# Antibody Fv variants against the propane 2-monooxygenase effector component

The target was the effector component of propane 2-monooxygenase from the Terrabacteria group.

Target sequence: MSSMQFGAATEFSNKCGVTLMNTPIGRVVAEVMGAKEGVELTEYPSMIRVDGVKLLSFDYDELTEALGEEFDGSIFEEISSTHYGRMVHLDDKTMLFASPEDAAEYIGFDLTAK

Starting Fv: VH: QVQLQESGPGLVKPSETLSLTCTVSGFSSTLPRIHWVRQAPGKGLEWLGVINPLLRTYYNTPFTSRLTISVDTSKNQFSLKLSSVTAADTAVYYCARLSTYKPGHWGQGTLVTVSS VL: EIVLTQSPDFQSVTPKEKVTITCRASQSVSNKLHWYQQKPDQSPKLLIKHASELVSGIPSRFSGSGSGTDFTLTINSLEAEDAATYYCQQSKSKPWTFGQGTKLEIK

Modelled complex:
Amino acid sequence: MSSMQFGAATEFSNKCGVTLMNTPIGRVVAEVMGAKEGVELTEYPSMIRVDGVKLLSFDYDELTEALGEEFDGSIFEEISSTHYGRMVHLDDKTMLFASPEDAAEYIGFDLTAK
Amino acid sequence: QVQLQESGPGLVKPSETLSLTCTVSGFSSTLPRIHWVRQAPGKGLEWLGVINPLLRTYYNTPFTSRLTISVDTSKNQFSLKLSSVTAADTAVYYCARLSTYKPGHWGQGTLVTVSS
Amino acid sequence: EIVLTQSPDFQSVTPKEKVTITCRASQSVSNKLHWYQQKPDQSPKLLIKHASELVSGIPSRFSGSGSGTDFTLTINSLEAEDAATYYCQQSKSKPWTFGQGTKLEIK
Repeated sequence: MSSMQFGAATEFSNKCGVTLMNTPIGRVVAEVMGAKEGVELTEYPSMIRVDGVKLLSFDYDELTEALGEEFDGSIFEEISSTHYGRMVHLDDKTMLFASPEDAAEYIGFDLTAK
Repeated sequence: QVQLQESGPGLVKPSETLSLTCTVSGFSSTLPRIHWVRQAPGKGLEWLGVINPLLRTYYNTPFTSRLTISVDTSKNQFSLKLSSVTAADTAVYYCARLSTYKPGHWGQGTLVTVSS
Repeated sequence: EIVLTQSPDFQSVTPKEKVTITCRASQSVSNKLHWYQQKPDQSPKLLIKHASELVSGIPSRFSGSGSGTDFTLTINSLEAEDAATYYCQQSKSKPWTFGQGTKLEIK
């Protein structure tokens, strides 16, 4: 059984997701992520949902290339609103895990880091 | 799939403005980032500039005073204008989607000759 | 601006031989170095991205290596259809730049 649980005992799938603003930047992010295996996009007039299986990884170098301008964590926060799953912000990417256990090694429990 | 097609006059007189159009089709809901590259006969590739999904343009340094890149979003048509041309501007001009995270695509190129 | 210098400018090669082309950047481009092939009267075609990633559909005889300032494109067993001009291109900083090109011909 997956270690991920939501709400009133409803078993959650191994999915994760984020809601993006339907702006030029949000559309670029959605297009990049939608080209990846297991990623589904749902477009609304003001928002775009990005749903993935187990992990969504928003790599800032990849997004910078696609946008044609610097993309970083502050821009990601500006264009994102709600999410489900465990979100981890790193210097070079934002990761969204379906399972909290899979996120644990990134949230300050790095036993090998010095 | 994605298709890019350059069009414009093949002959331009010195001192006039070179004007080209790139029509892009087969892209998703996002306005594509379009680069312009040229190649003088027998020479290498030269990057001219780019317009990004935010409608911002960036030009190669030698061209900043003469080059304008724009887009008509209603027609998915990208334009290049190069003013005050000389024989040195004779080249094959390409529009291209230069990408490393998804398939890139180049137009077939169009030869523009600057001559009296 | 980042200048890319390729070596050699021209090489005549026997089929089945190994070919090595180098590209040196005037300053670090990390892994943002890409290789293109251009056959006569054709648009350029991307072969290698990010220094060493082979593009889908490109024959495995092509490979790339390097990072920072020194990069290499290798063709392990040259085929006749590989006669072309090869360009390196950096996307680390604007303006984007191409190397001057390396023309390969078949002996």

All structures and binding outcomes here were predicted by computation, and none came from an assay.

## CDR-H1, CDR-H3 and the helix ending at L67

Step 1 was H:R33T/H:Y101F (H: and L: mark the heavy and light chains, target residues have no prefix, and each chain is numbered sequentially). Once these replacements were made, the predicted interaction was strengthened. H:R33 had hydrogen-bonded to the E65 backbone and rested on G68, whereas the shorter threonine bonded to the backbone of A66 and L67. H:F101 kept the tyrosine's packing on V32 and A66 but traded E62 and E65 for E31, which also gained a salt bridge from H:R97. This variant became the template, the best design so far and the base for further replacements.

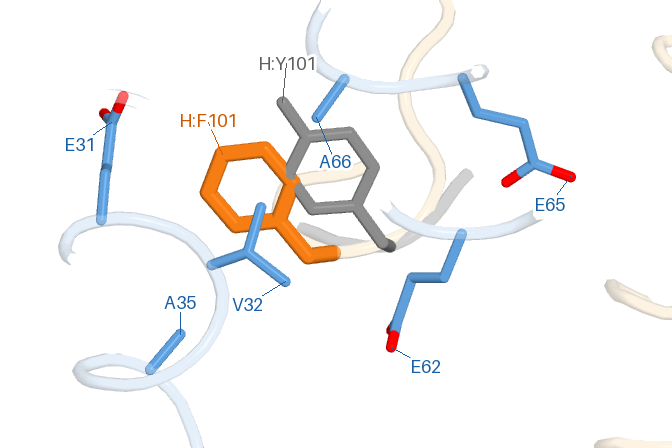
H:Y101F near E31, V32, E62, E65 and A66, with the old side chain gray, the new one orange and target residues blue. Each close-up shows one of several predicted models, with close polar atoms joined by dashes; the description keeps to bonds found in a majority of the models.

In step 2, the H:T33N variant's predicted engagement with the target intensified greatly, and it became the template. Asparagine kept the backbone bond to A66 and let go of L67, while H:T30 bonded to E31 and H:N52 to the G68 backbone. A compact amide may suit the exposed backbone at a helix end, although the contacts alone did not explain so large a gain.

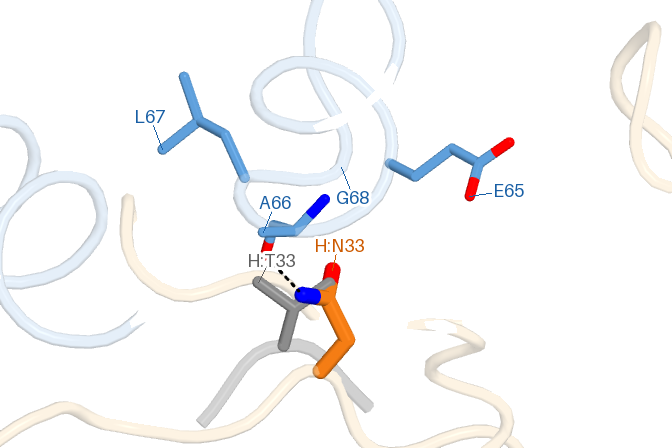
H:T33N beside E65, A66, L67 and G68.

## The contacts around E69 and E31

Step 3 scored H:L54Q/L:K32I, and the computed verdict was strongly detrimental. H:L54 had lain against I25 and L67; glutamine left L67 and hydrogen-bonded to E69. Isoleucine at L:32 still touched D61 and E65 but could not form the lysine's salt bridges to them. Either the reduced hydrophobic cover or the lost charge pairing could have been responsible, and neither replacement was kept.

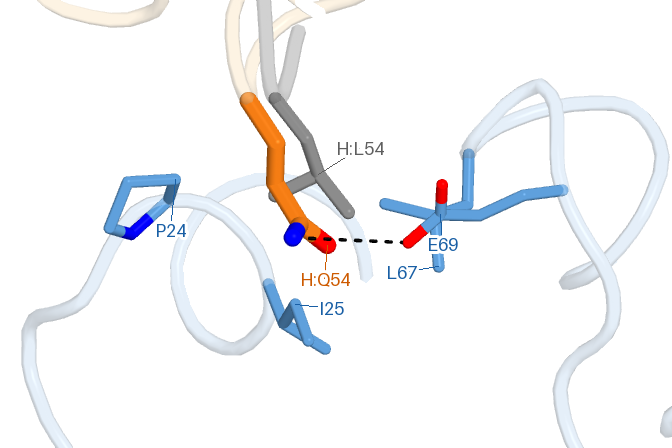
H:L54Q with P24, I25, L67 and E69.

Step 4 made H:T30S/H:R56Y/H:Y58F, and predicted binding was essentially unchanged. Serine still hydrogen-bonded to E31. E69 lost its salt bridge to H:R56 and its contacts with H:Y58, but a new salt bridge from L:K94 may have compensated. The template stayed.

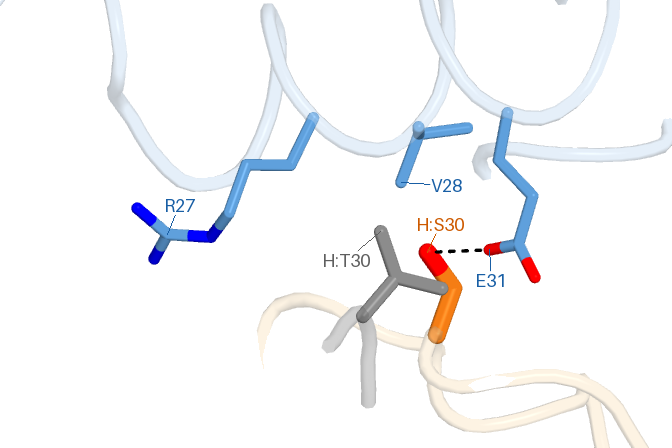
H:T30S beside R27, V28 and E31.

Once H:N33I/H:N52Q/H:R56K was made in step 5, the predicted interaction was severely undermined, and the variant was dropped. The original residues had bonded to the A66 and G68 backbone and to E69. The variant could not be placed reliably on the target, so there were no new contacts to explain the loss.

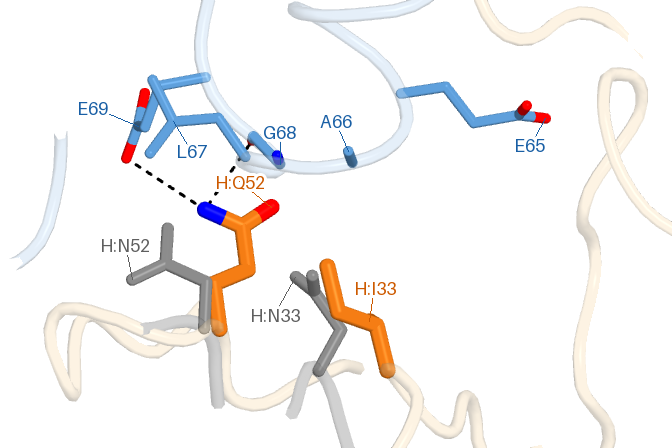
H:N33I/H:N52Q with the target stretch from E65 to E69.

In step 6, the H:T30V/H:P53A/H:S99R variant's modelled engagement intensified. Valine gave up the threonine's hydrogen bond to E31 but added V28 to its packing against R27 and E31. Where proline had touched V28, alanine lay against L67 and made a backbone-to-backbone hydrogen bond with it. H:R99 reached E65, whereas serine had made no lasting contact. All three replacements entered the template.

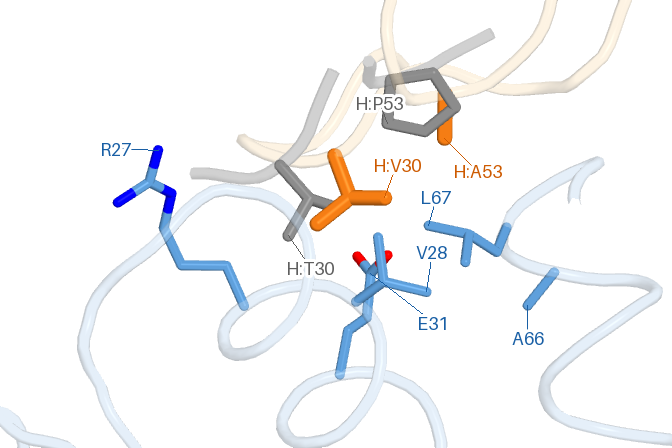
H:T30V/H:P53A among R27, V28, E31, A66 and L67.

Step 7 scored H:A53V/H:Y58N/L:K94Y, with a computed verdict of inconsequential. Valine touched V28 and L67 without the backbone bond, H:N58 lost hold of E69, and L:Y94 bonded to the G68 backbone as lysine had. As in step 4, the H:Y58 contact appeared dispensable. The template was retained.

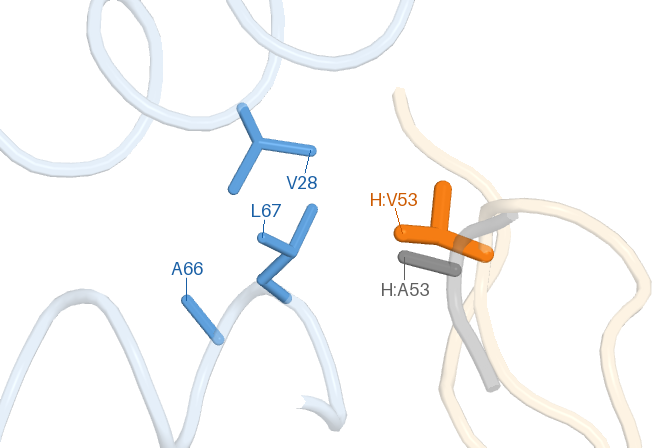
H:A53V near V28, A66 and L67.

Binding-wise, the H:S28T variant of step 8 was predicted to be unchanged, and it was not adopted. Both side chains offered E31 a hydroxyl to bond with, and the added methyl group brought no evident benefit.

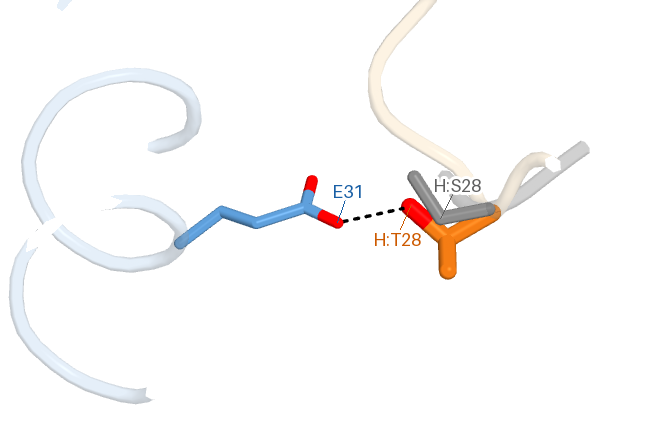
H:S28T next to E31.

Once H:A53P restored the proline in step 9, the predicted interaction was preserved as in the template. Proline, which lacks a backbone NH, lost the hydrogen bond with L67 but nestled against both V28 and L67. The gain in step 6 therefore probably owed more to H:T30V, H:S99R or both. The template kept alanine.

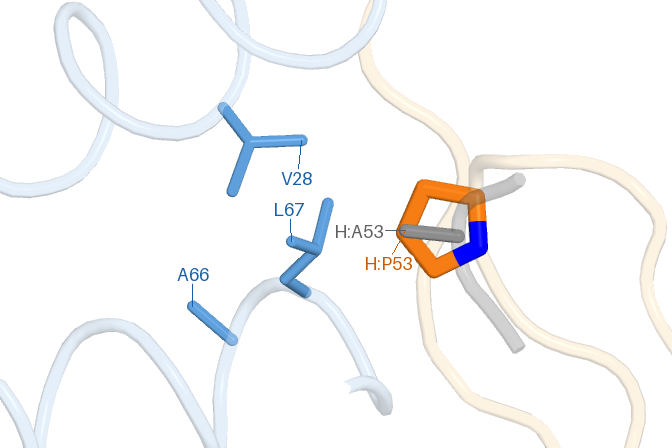
H:A53P with V28, A66 and L67.

## The heavy-chain loops along D61 to E69

In step 10, the H:N33Y/H:L54I/H:F101N variant's predicted engagement faded sharply. Tyrosine lost the backbone bond to A66 and spread over A66, L67 and G68. Isoleucine retained only P24 from the leucine's patch of P24, I25 and L67. H:F101 had lain along D61, E62 and E65, but asparagine merely grazed the last two. With three sites disturbed, the loss could not be assigned to one, and the variant was set aside.

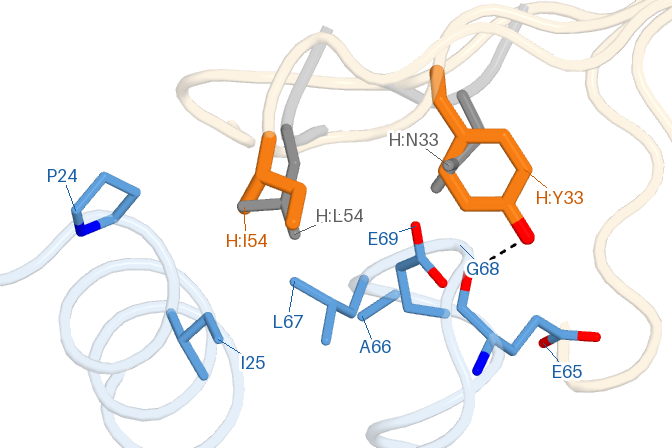
H:N33Y/H:L54I with P24, I25 and residues E65 to E69.

Step 11 scored H:N52E/H:T100Y/H:F101E; the computed verdict was strongly detrimental. H:E52 lost the asparagine's hydrogen bonds to G68 and E69 and put a negative charge beside E69, while H:E101 put another beside D61. H:Y100 kept its backbone bond to E65 but lacked the threonine's side-chain bond. Repulsion from this acidic surface was a plausible cause, and nothing was carried forward.

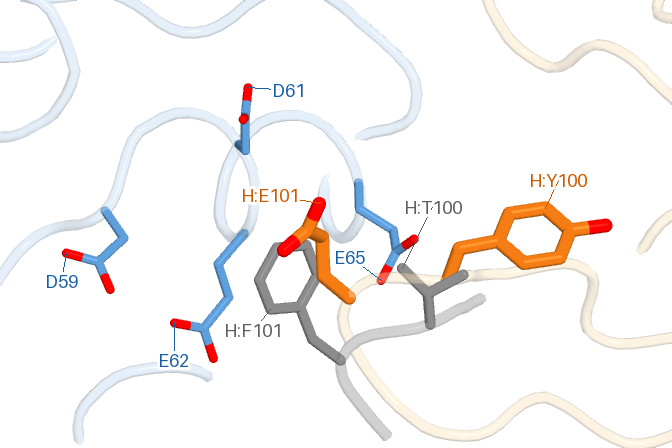
H:T100Y/H:F101E facing D59, D61, E62 and E65.

Step 12 made H:F101Y alone, and predicted binding was unchanged. Tyrosine reproduced the packing on D61, E62 and E65 and the backbone bond to E65, and the template kept phenylalanine. This hinted that H:R33T had mattered more in step 1, though the surrounding sequence had since changed.

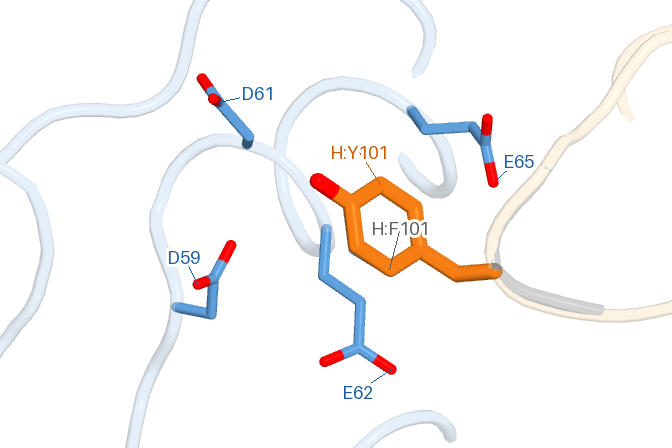
H:F101Y beside D59, D61, E62 and E65.

Once H:F101Y/H:K102M was made in step 13, the modelled interaction was again preserved, leaving the template in place. The ring held the same contacts. H:K102 had only brushed A35 and E65, and methionine only brushed E65, so the positive charge seemed to contribute little in this template.

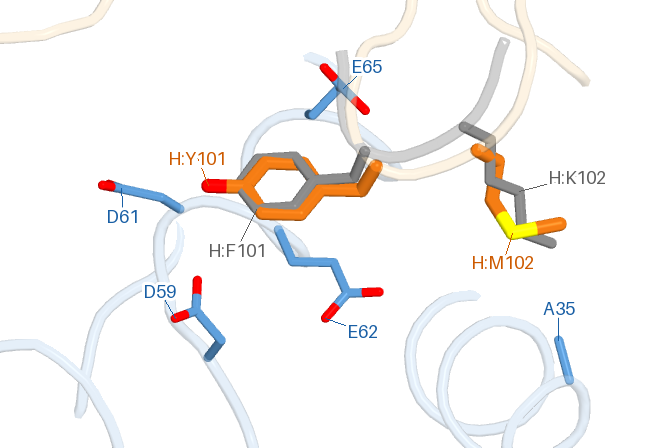
H:F101Y/H:K102M with A35, D61, E62 and E65.

In step 14, the H:S28G/H:L54V/H:R56L variant's predicted engagement remained steady, and it was not taken up. Glycine lost the hydrogen bond to E31, and leucine touched E69 without the arginine's salt bridge. Valine left I25 but held P24 and L67. Since glutamine and isoleucine at H:54 had both lost L67 in much poorer variants, that contact may have been the more useful one.

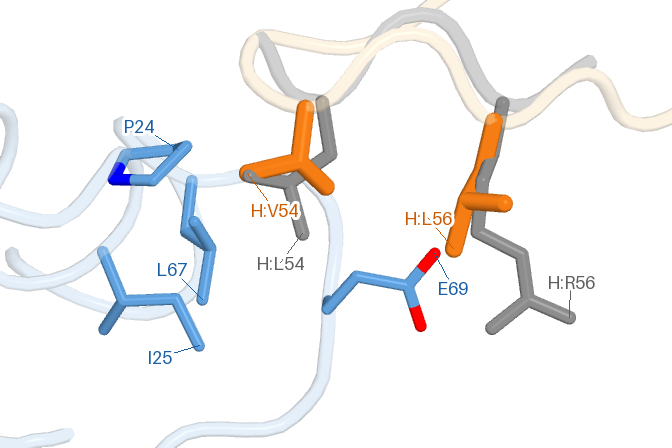
H:L54V/H:R56L near P24, I25, L67 and E69.

Step 15 scored H:N52Y/H:F101M, and the computed verdict was strongly detrimental. Tyrosine lay across E65 to G68 in place of the asparagine's hydrogen bonds to G68 and E69, and H:N33 lost its bond to A66. Methionine touched only E62 and made no backbone bond to E65. Bulk at H:52, loss of the ring at H:101 or both could have explained the drop. Both replacements were discarded.

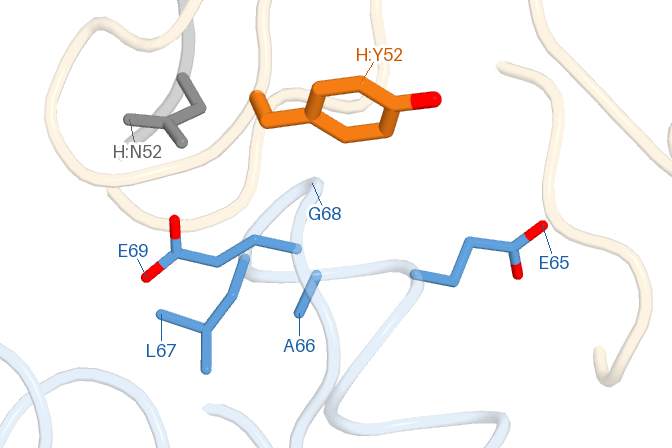
H:N52Y beside residues E65 to E69.

Binding-wise, the H:F101W variant of step 16 was predicted to be impaired, so phenylalanine stayed. Tryptophan kept E62 and E65 and reached E31, V32 and A66, but lost D61 and the backbone bond to E65. H:L54 also came away from P24, and H:R99 from E65. The larger ring probably fitted only by shifting the surrounding loops.

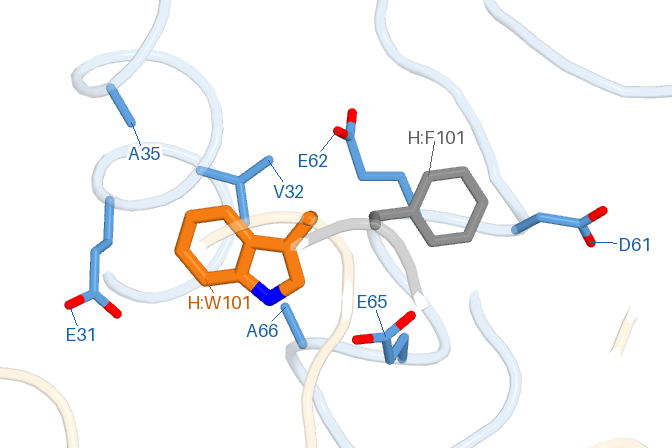
H:F101W among E31, V32, D61, E62, E65 and A66.

## H:33, H:100 and the region around E65

Once H:N33T/H:T100V/H:K102E was made in step 17, the predicted interaction was severely undermined. The Fv sat differently on the target: H:T33 touched E70 instead of bonding to E65 and A66, H:V100 moved to G68 and E69, and H:E102 had no stable partner. Threonine at H:33 had already ranked well below asparagine, and valine lacked the hydroxyl that H:T100 had offered E65, so both may have contributed, as may the added negative charge. The template stood.

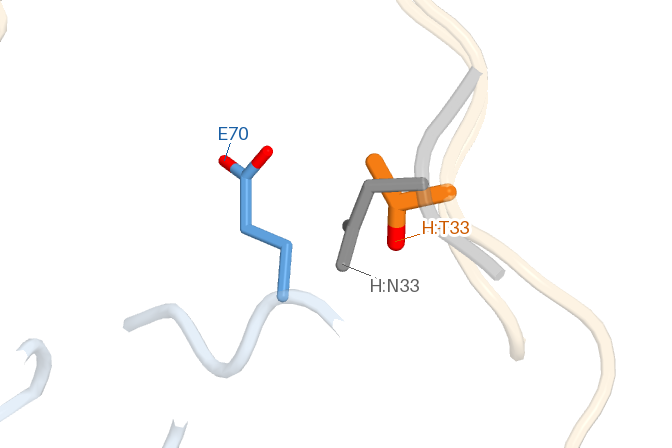
H:N33T near E70, with the old binder laid onto the new pose.

In step 18, the H:N33W/H:R56Y/H:T100H variant's modelled engagement faded sharply, and it was rejected. Tryptophan kept the backbone bonds to E65 and A66 while pressing on E65 and G68, and histidine kept the threonine's bonds to E65. H:Y56 lost the E69 salt bridge, but step 4 had tolerated that. The contacts did not clearly explain the result; crowding by the larger rings was one possibility.

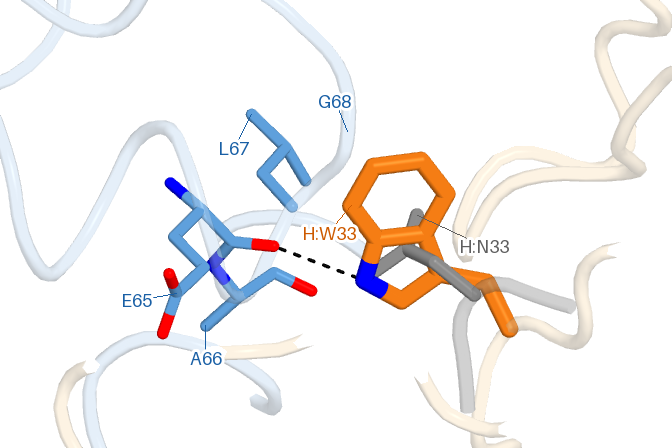
H:N33W with E65, A66, L67 and G68.

## The whole interface

The best design was the template from step 6, predicted to bind far better than the start. It carried H:T30V/H:R33N/H:P53A/H:S99R/H:Y101F with an unaltered light chain.

Final Fv: VH: QVQLQESGPGLVKPSETLSLTCTVSGFSSVLPNIHWVRQAPGKGLEWLGVINALLRTYYNTPFTSRLTISVDTSKNQFSLKLSSVTAADTAVYYCARLRTFKPGHWGQGTLVTVSS VL: EIVLTQSPDFQSVTPKEKVTITCRASQSVSNKLHWYQQKPDQSPKLLIKHASELVSGIPSRFSGSGSGTDFTLTINSLEAEDAATYYCQQSKSKPWTFGQGTKLEIK

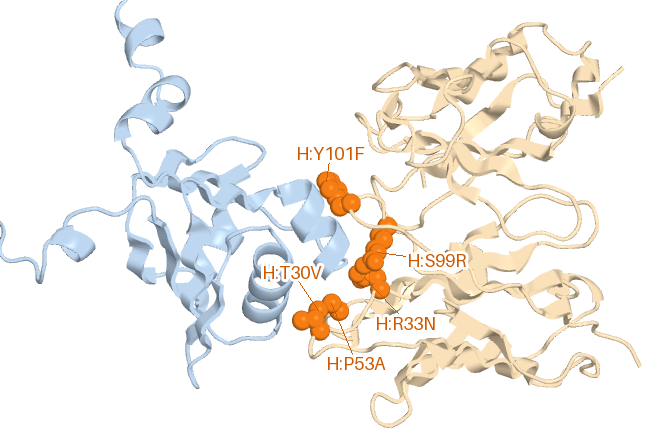
The final complex, with the target pale blue, the binder pale orange and side chains that differ from the start as orange spheres.

The predictions favored compact polar residues against the target backbone from E65 to G68. Asparagine at H:33 had the clearest support, while the case for H:N52, and for H:T100 beside E65, rested on combined replacements. At H:101 they favored phenylalanine or tyrosine over tryptophan, lying along D61, E62 and E65.

Around this core, the favored designs placed valine at H:30 against R27, V28 and E31, leucine or valine at H:54 against P24 and L67, and the basic H:R99 and L:K32 by the acidic helix, although none of these was tested alone. Positions H:28, H:53, H:56, H:58, H:102 and L:94 each tolerated some change.

The predictions argued against variants that put bulky or hydrophobic side chains at H:33 or H:52, removed or enlarged the ring at H:101, combined a polar H:54 with an uncharged L:32, or brought acidic residues close to D61 and E69.